Client: The target is the GOLD domain of endoplasmic reticulum vesicle protein 25 from Schizosaccharomyces pombe: PFCLREYVGEKNLVIVNLKTTGNMGDGQTLSMMITDSSGNTHSSIQNVLGEKSVAFDVDASAMLDICFLNTLTPGAIESEHKKRSVKLEFTVGADADDYSSLQKANNLEPVEADIRR
The starting binder is a nanobody: QVQLVESGGALVQPGGSLRLSCAASGFTFDYIIERWYRQAPGKEREWVAYINVADDFASYEDSVKGRFTISRDDARNTVYLQMNSLKPEDTAVYYCAKLYRVGGGKYKTSWGQGTQVTVSS

Computed backbone of the complex, before any changes:
């Protein structure tokens, strides 16, 4: 599995934007799980493909763990060419009432990674 | 524009149940997260629950865990809050909120006007 860790301060809304490569039926299933250091799970997607957005509130300050696992579908042939590329963008802001102010909030640096089997 | 209308608020006795609904009307948007908040008189609005649209993952504030359940019906553009085992401290105006993308990399939250829930004997 490939995991990122990101610190998020208390009382924030977090938006995670994902762009992944790959096609339906290419022999791969990319799963994603977001958990935090307080033991909470914020998202669990069994097959991430294309563009996805998830959002969640963080009440207390926490370290987020964002983990990906690329698995072969039954009958697929393992290969070094089987990978999923992922671009993640994080948006973090404190104001739940007027989301346009989050455009000026702290954005974490985007992360790009190739997630191999 | 998205218009959100909550319904289902009522006066109930302690231990009772209510099902709140929040229906969206207008154009269909790519909703990201759908949430319920509540505000008791003289208090700040507090988060109650959310559900992620991408994976239907739901999360709850500690005081309502095990009693409240959030769910979605995409076909009706509606988010629900099933409230069981209601207590007087659940008395509040309940608001739904939906976050969606509005183009150009920007996001917007639309809020309903609220529905009153009163728990008293």
How does it sit?

Consultant: All structures and outcomes here are a model's predictions, plausible but untested. Numbering is sequential along each chain, with no antibody scheme. CDR1 lies against target strand residues Ser53 to Phe56, and its Arg35 forms a salt bridge with target Asp57. CDR2 covers target Thr41 to Ile45, while CDR3 reaches target Leu13, Ile15 and Asn17.

Client: What about I33M, V53I and F57L? Binder Ile33 touches target Ala55 and Phe56, binder Phe57 covers target Thr41 to Ser43, and binder Val53 has no steady partner.

Consultant: This variant ranks better and becomes the reference, the design that further edits build on. Met33 keeps target Ala55, Leu57 keeps target Thr41 and Ser43, and binder Arg35 gains a salt bridge to target Asp95. Several hydrogen bonds disappear, so the contacts don't readily explain the gain.

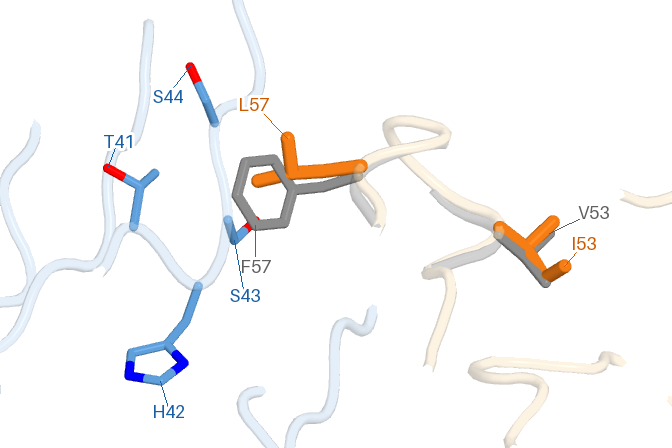
F57L and V53I, with old side chains gray, new ones orange, and target Thr41 to Ser44 blue. Here and below, any dashes link polar atoms that lie close in one sampled model; some don't hold up in repeat predictions, and the text doesn't count them.

Client: And M33A, Y50R and D55S? Binder Met33 touches target Ala55, while binder Tyr50 and Asp55 hydrogen-bond to target His42 and Ser43, respectively.

Consultant: It ranks worse, so the reference stays. Ala33 only grazes target Ala55, Arg50 bonds to target backbone, and Ser55 keeps just the backbone bond to target Ser44. The shortened side chains may give up more than arginine supplies.

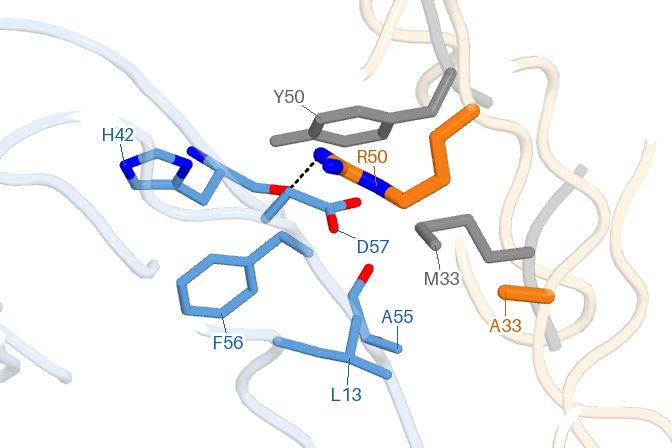
Y50R and M33A with target His42, Ala55 and Phe56.

Client: How do N52M and L57Q fare in CDR2? Binder Asn52 hydrogen-bonds to target Ala55's backbone, and binder Leu57 rests on target Thr41 and Ser43.

Consultant: They rank far worse, and the binder cannot be placed reliably. Methionine lacks the amide that bonds to the backbone, a plausible cause, though the glutamine may contribute.

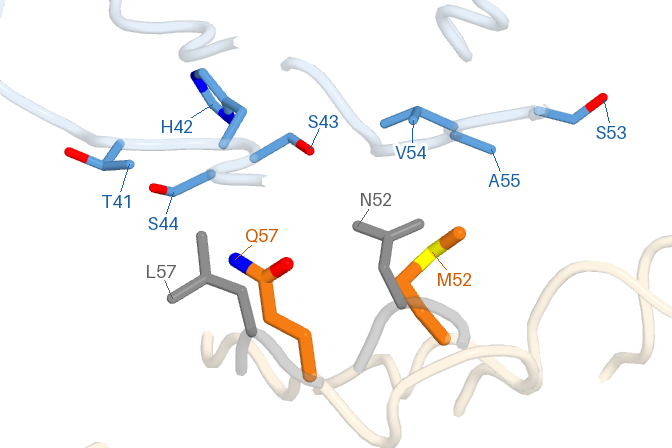
N52M and L57Q with target Thr41, Ser43 and Ala55.

Client: What of R35W, Y50H and Y107I? Binder Arg35 pairs with target Asp57 and Asp95, binder Tyr50 meets target His42 and Phe56, and binder Tyr107 lies on target Ile15.

Consultant: The variant ranks far worse, with no dependable pose. Losing the positive charge beside two aspartates could matter, but so could changing either tyrosine.

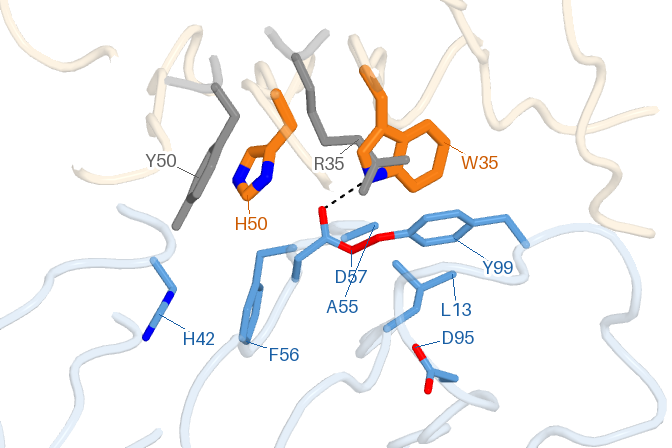
R35W and Y50H with target His42, Phe56, Asp57 and Asp95.

Client: And D30G, M33L and R101S? Binder Asp30 has no lasting contact, binder Met33 touches target Ala55, and binder Arg101 currently pairs with target Glu51.

Consultant: This ranks about level with the reference and is not kept. Leu33 reaches target Ala55 and Phe56, while Ser101 loses the salt bridge. A gain and a loss may cancel, or neither may matter much.

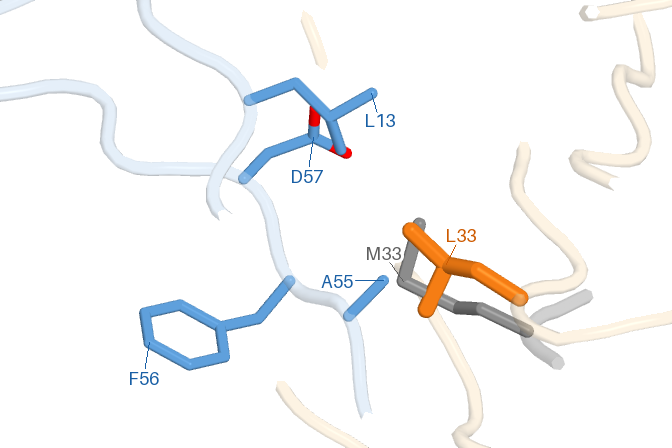
M33L with target Ala55 and Phe56.

Client: What happens with M33W, Y50H and D55T? The outgoing residues touch target Ala55, the His42 and Phe56 pair, and Ser43 to Ile45, respectively.

Consultant: Together they rank far worse, leaving the binder's placement uncertain. Tryptophan may crowd the strand, and the other edits may disturb hydrogen bonds.

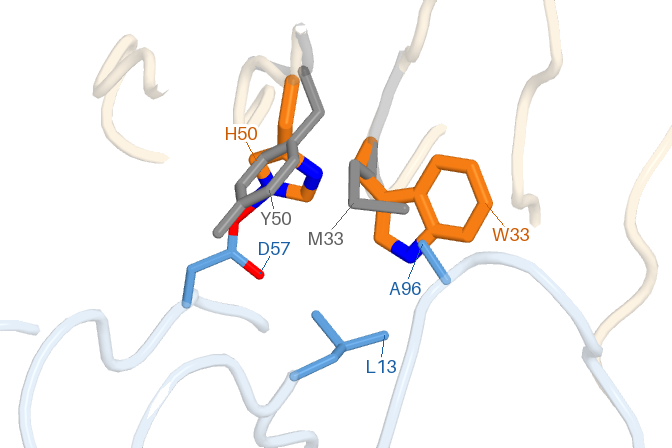
M33W and Y50H, with the old binder laid onto the new pose, and target Leu13, Asp57 and Ala96.

Client: How about M33L with L57I? Binder Met33 sits on target Ala55, and binder Leu57 on target Thr41 and Ser43.

Consultant: That pair ranks better and is carried forward. Leu33 adds target Phe56, Ile57 trades target Thr41 for His42, and binder Trp47, in the framework, gains a hydrogen bond to target Asp57. Both positions stay hydrophobic and similar in size, so a closer match of shape is the likely reason.

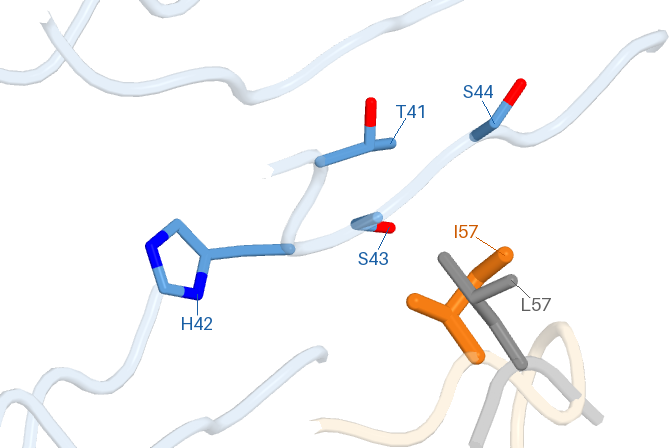
L57I with target Thr41 to Ser44.

Client: And A54Y with D55T? Binder Ala54 brushes target Ile45 and Lys52 to Val54, while binder Asp55 hydrogen-bonds to target Ser43 and Ser44.

Consultant: Against the new reference it ranks far worse, and no trustworthy pose emerges. Tyrosine may be too large for that space, or threonine a poor substitute for the hydrogen-bonding carboxylate.

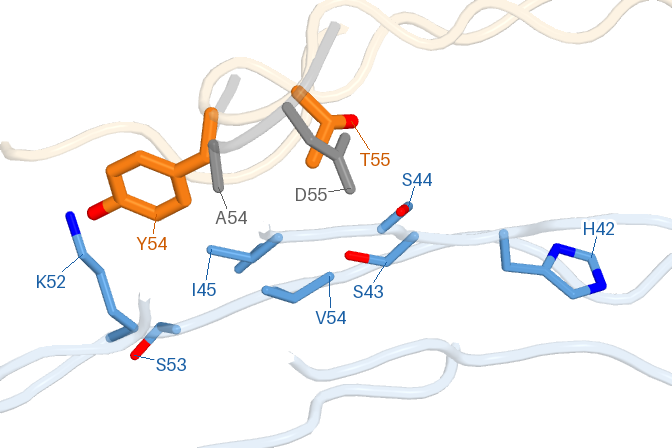
D55T and A54Y with target Ser43, Ser44, Ile45 and Val54.

Client: What about R35F, N52Y and I57Y? Binder Arg35 pairs with target Asp57, binder Asn52 bonds to target backbone at His42 and Ala55, and binder Ile57 touches target His42 and Ser43.

Consultant: This variant ranks far worse, with no reliable contacts to read. The aromatic rings probably sacrifice the salt bridge and backbone bonds while adding bulk.

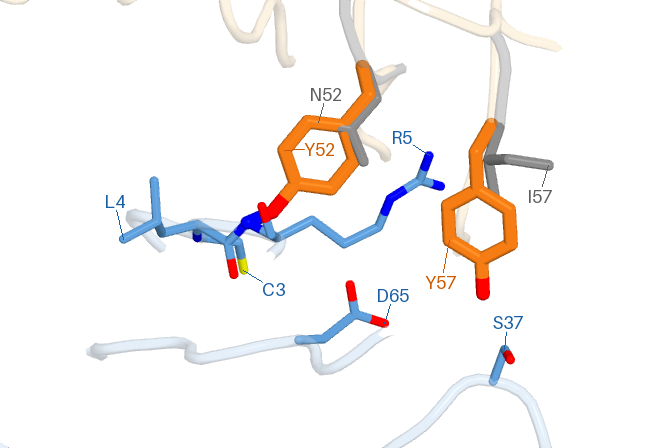
N52Y and I57Y, with the old binder laid onto the new pose, and target Cys3, Arg5, Ser37 and Asp65.

Client: And N52W with Y107F? Binder Asn52 makes those backbone bonds, and binder Tyr107 touches target Ile15 and hydrogen-bonds to target Asn17.

Consultant: They rank far worse, and the model finds no convincing arrangement. Tryptophan is unlikely to fit where a small amide meets the backbone, although the lost tyrosine hydroxyl could also count.

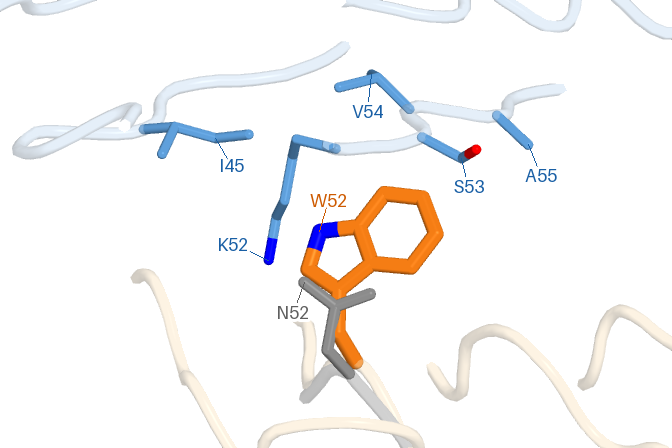
N52W, with the old binder laid onto the new pose, and target Ile45 and Lys52 to Ala55.

Client: What do I32Q and A54N do? Binder Ile32 lies along target Ser53 to Ala55, and binder Ala54 skims target Ile45 and Lys52 to Val54.

Consultant: They probably rank worse and are not kept. Asn54 hydrogen-bonds to target Lys52 and Ser53's backbone, but Gln32 hardly reaches the strand, and binder Leu99 loses target Ile15. The new polar contacts seem not to repay the lost hydrophobic packing.

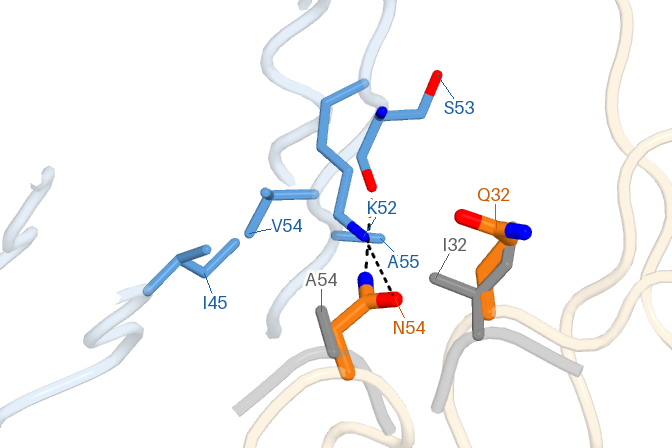
A54N and I32Q with target Ile45 and Lys52 to Ala55.

Client: And I32H with N52I? Binder Ile32 rests on that same strand, and binder Asn52 bonds to the target backbone.

Consultant: The pair ranks far worse, without a credible pose. Isoleucine is near asparagine in size, which hints that position 52 needs hydrogen bonding as well as compactness, but the histidine clouds that inference.

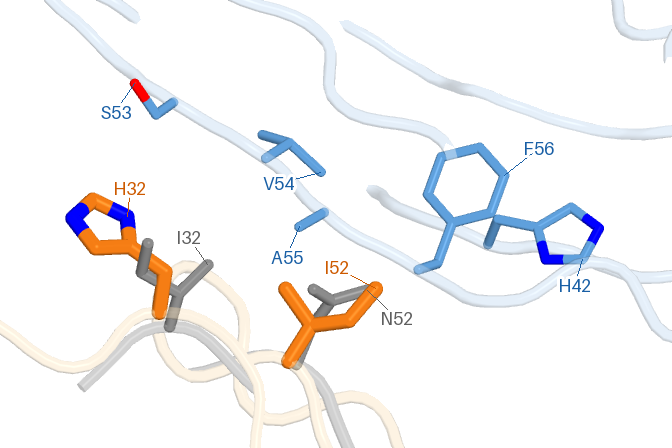
N52I and I32H with target His42 and Ser53 to Phe56.

Client: How about I53A, A54V and G103P? Binder Ile53 and Gly103 have no steady target partners, and binder Ala54 makes only glancing contact.

Consultant: This ranks slightly better and becomes the reference. Binder Val54 settles against target Ile45 and Val54, and binder Tyr107 gains a hydrogen bond to target Ser53. Valine plausibly fills a small hydrophobic gap, though binder Ala53 and Pro103, still without steady contacts, could help indirectly.

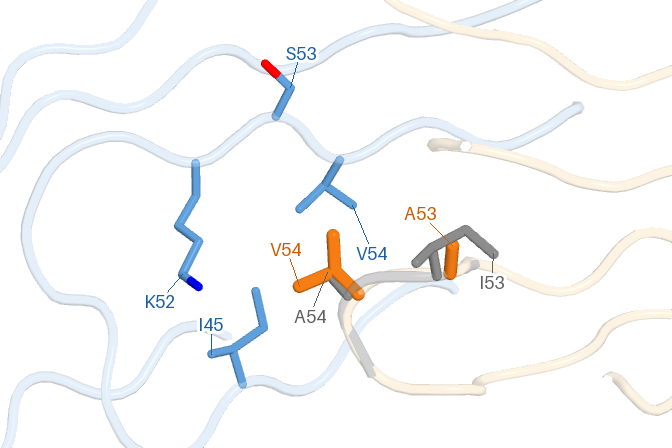
A54V and I53A with target Ile45 and Lys52 to Val54.

Client: What of Y31L, L33M and R101S? Binder Tyr31 has no stable contact, binder Leu33 touches target Ala55 and Phe56, and binder Arg101 now hydrogen-bonds to target Asn17 and Ser53.

Consultant: That combination ranks worse. Met33 loses target Phe56, Ser101 makes neither bond, and binder Trp47 moves its hydrogen bond from target Asp57 to Asp59. An earlier variant carries R101S without a net cost, so that edit may not be the whole explanation.

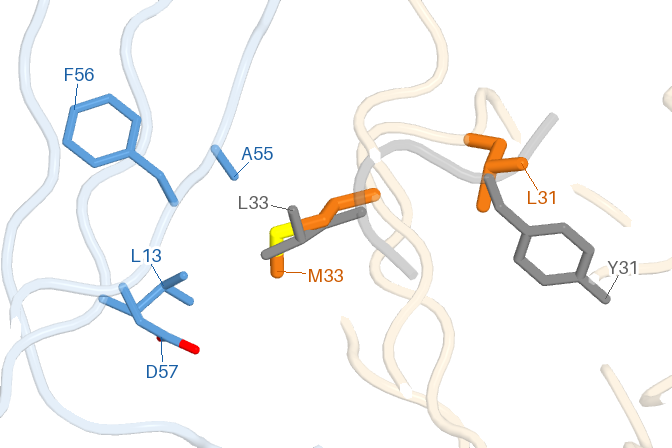
L33M and Y31L with target Ala55, Phe56 and Asp57.

Client: And L33M, V54A and I57L? Binder Leu33 covers target Ala55 and Phe56, binder Val54 meets target Ile45 and Val54, and binder Ile57 touches target His42 and Ser43.

Consultant: These reversions rank worse. Met33 gives up target Phe56, Ala54 loses target Val54, and binder Tyr50 loses its bond to target His42. Leu57 adds target Thr41, apparently too little to offset the looser fit.

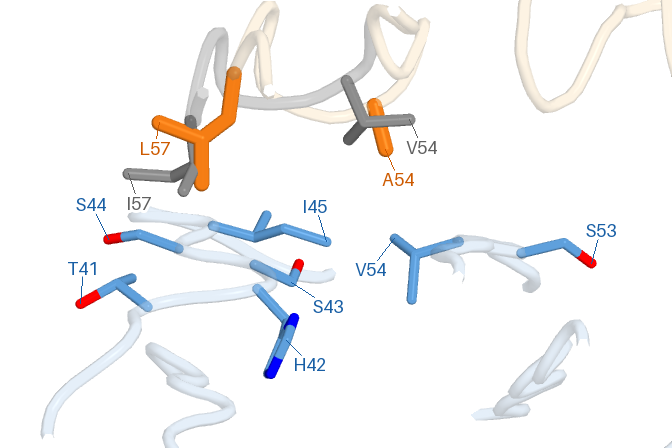
I57L and V54A with target Thr41 to Ile45 and Val54.

Client: Which design is best overall?

Consultant: The one carrying I33L, V53A, A54V, F57I and G103P relative to the start: QVQLVESGGALVQPGGSLRLSCAASGFTFDYILERWYRQAPGKEREWVAYINAVDDIASYEDSVKGRFTISRDDARNTVYLQMNSLKPEDTAVYYCAKLYRVPGGKYKTSWGQGTQVTVSS
It ranks far better than the starting design, and its predicted interface is moderately confident.

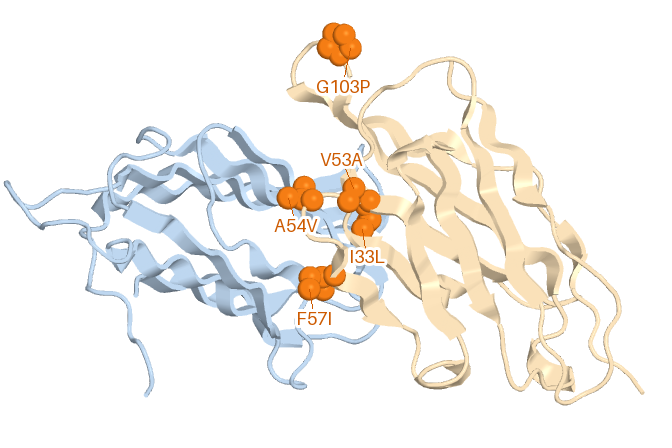
The final complex, with the target pale blue, the binder pale orange, and side chains that differ from the start as orange spheres.

Client: So what does this target want from a binder?

Consultant: The predictions favor modest, branched hydrophobic side chains against its strands: binder Ile32 and Leu33 along target Ser53 to Phe56, binder Val54 on target Ile45 and Val54, and binder Ile57 on target His42 and Ser43.

They also favor keeping the polar anchors. Binder Asn52 bonds to target Ala55's backbone, and every variant replacing it ranks far worse. Binder Arg35 and Trp47 engage target Asp57, binder Tyr50 bonds to target His42, and binder Asp55 to target Ser43 and Ser44. In CDR3, Leu99 and Tyr107 cover target Ile15, while binder Arg101 looks less essential.

Variants that put new aromatic bulk into CDR1 or CDR2, or polar residues at binder position 32, tend to fare poorly. Because edits always come in groups, each single-position preference remains an inference.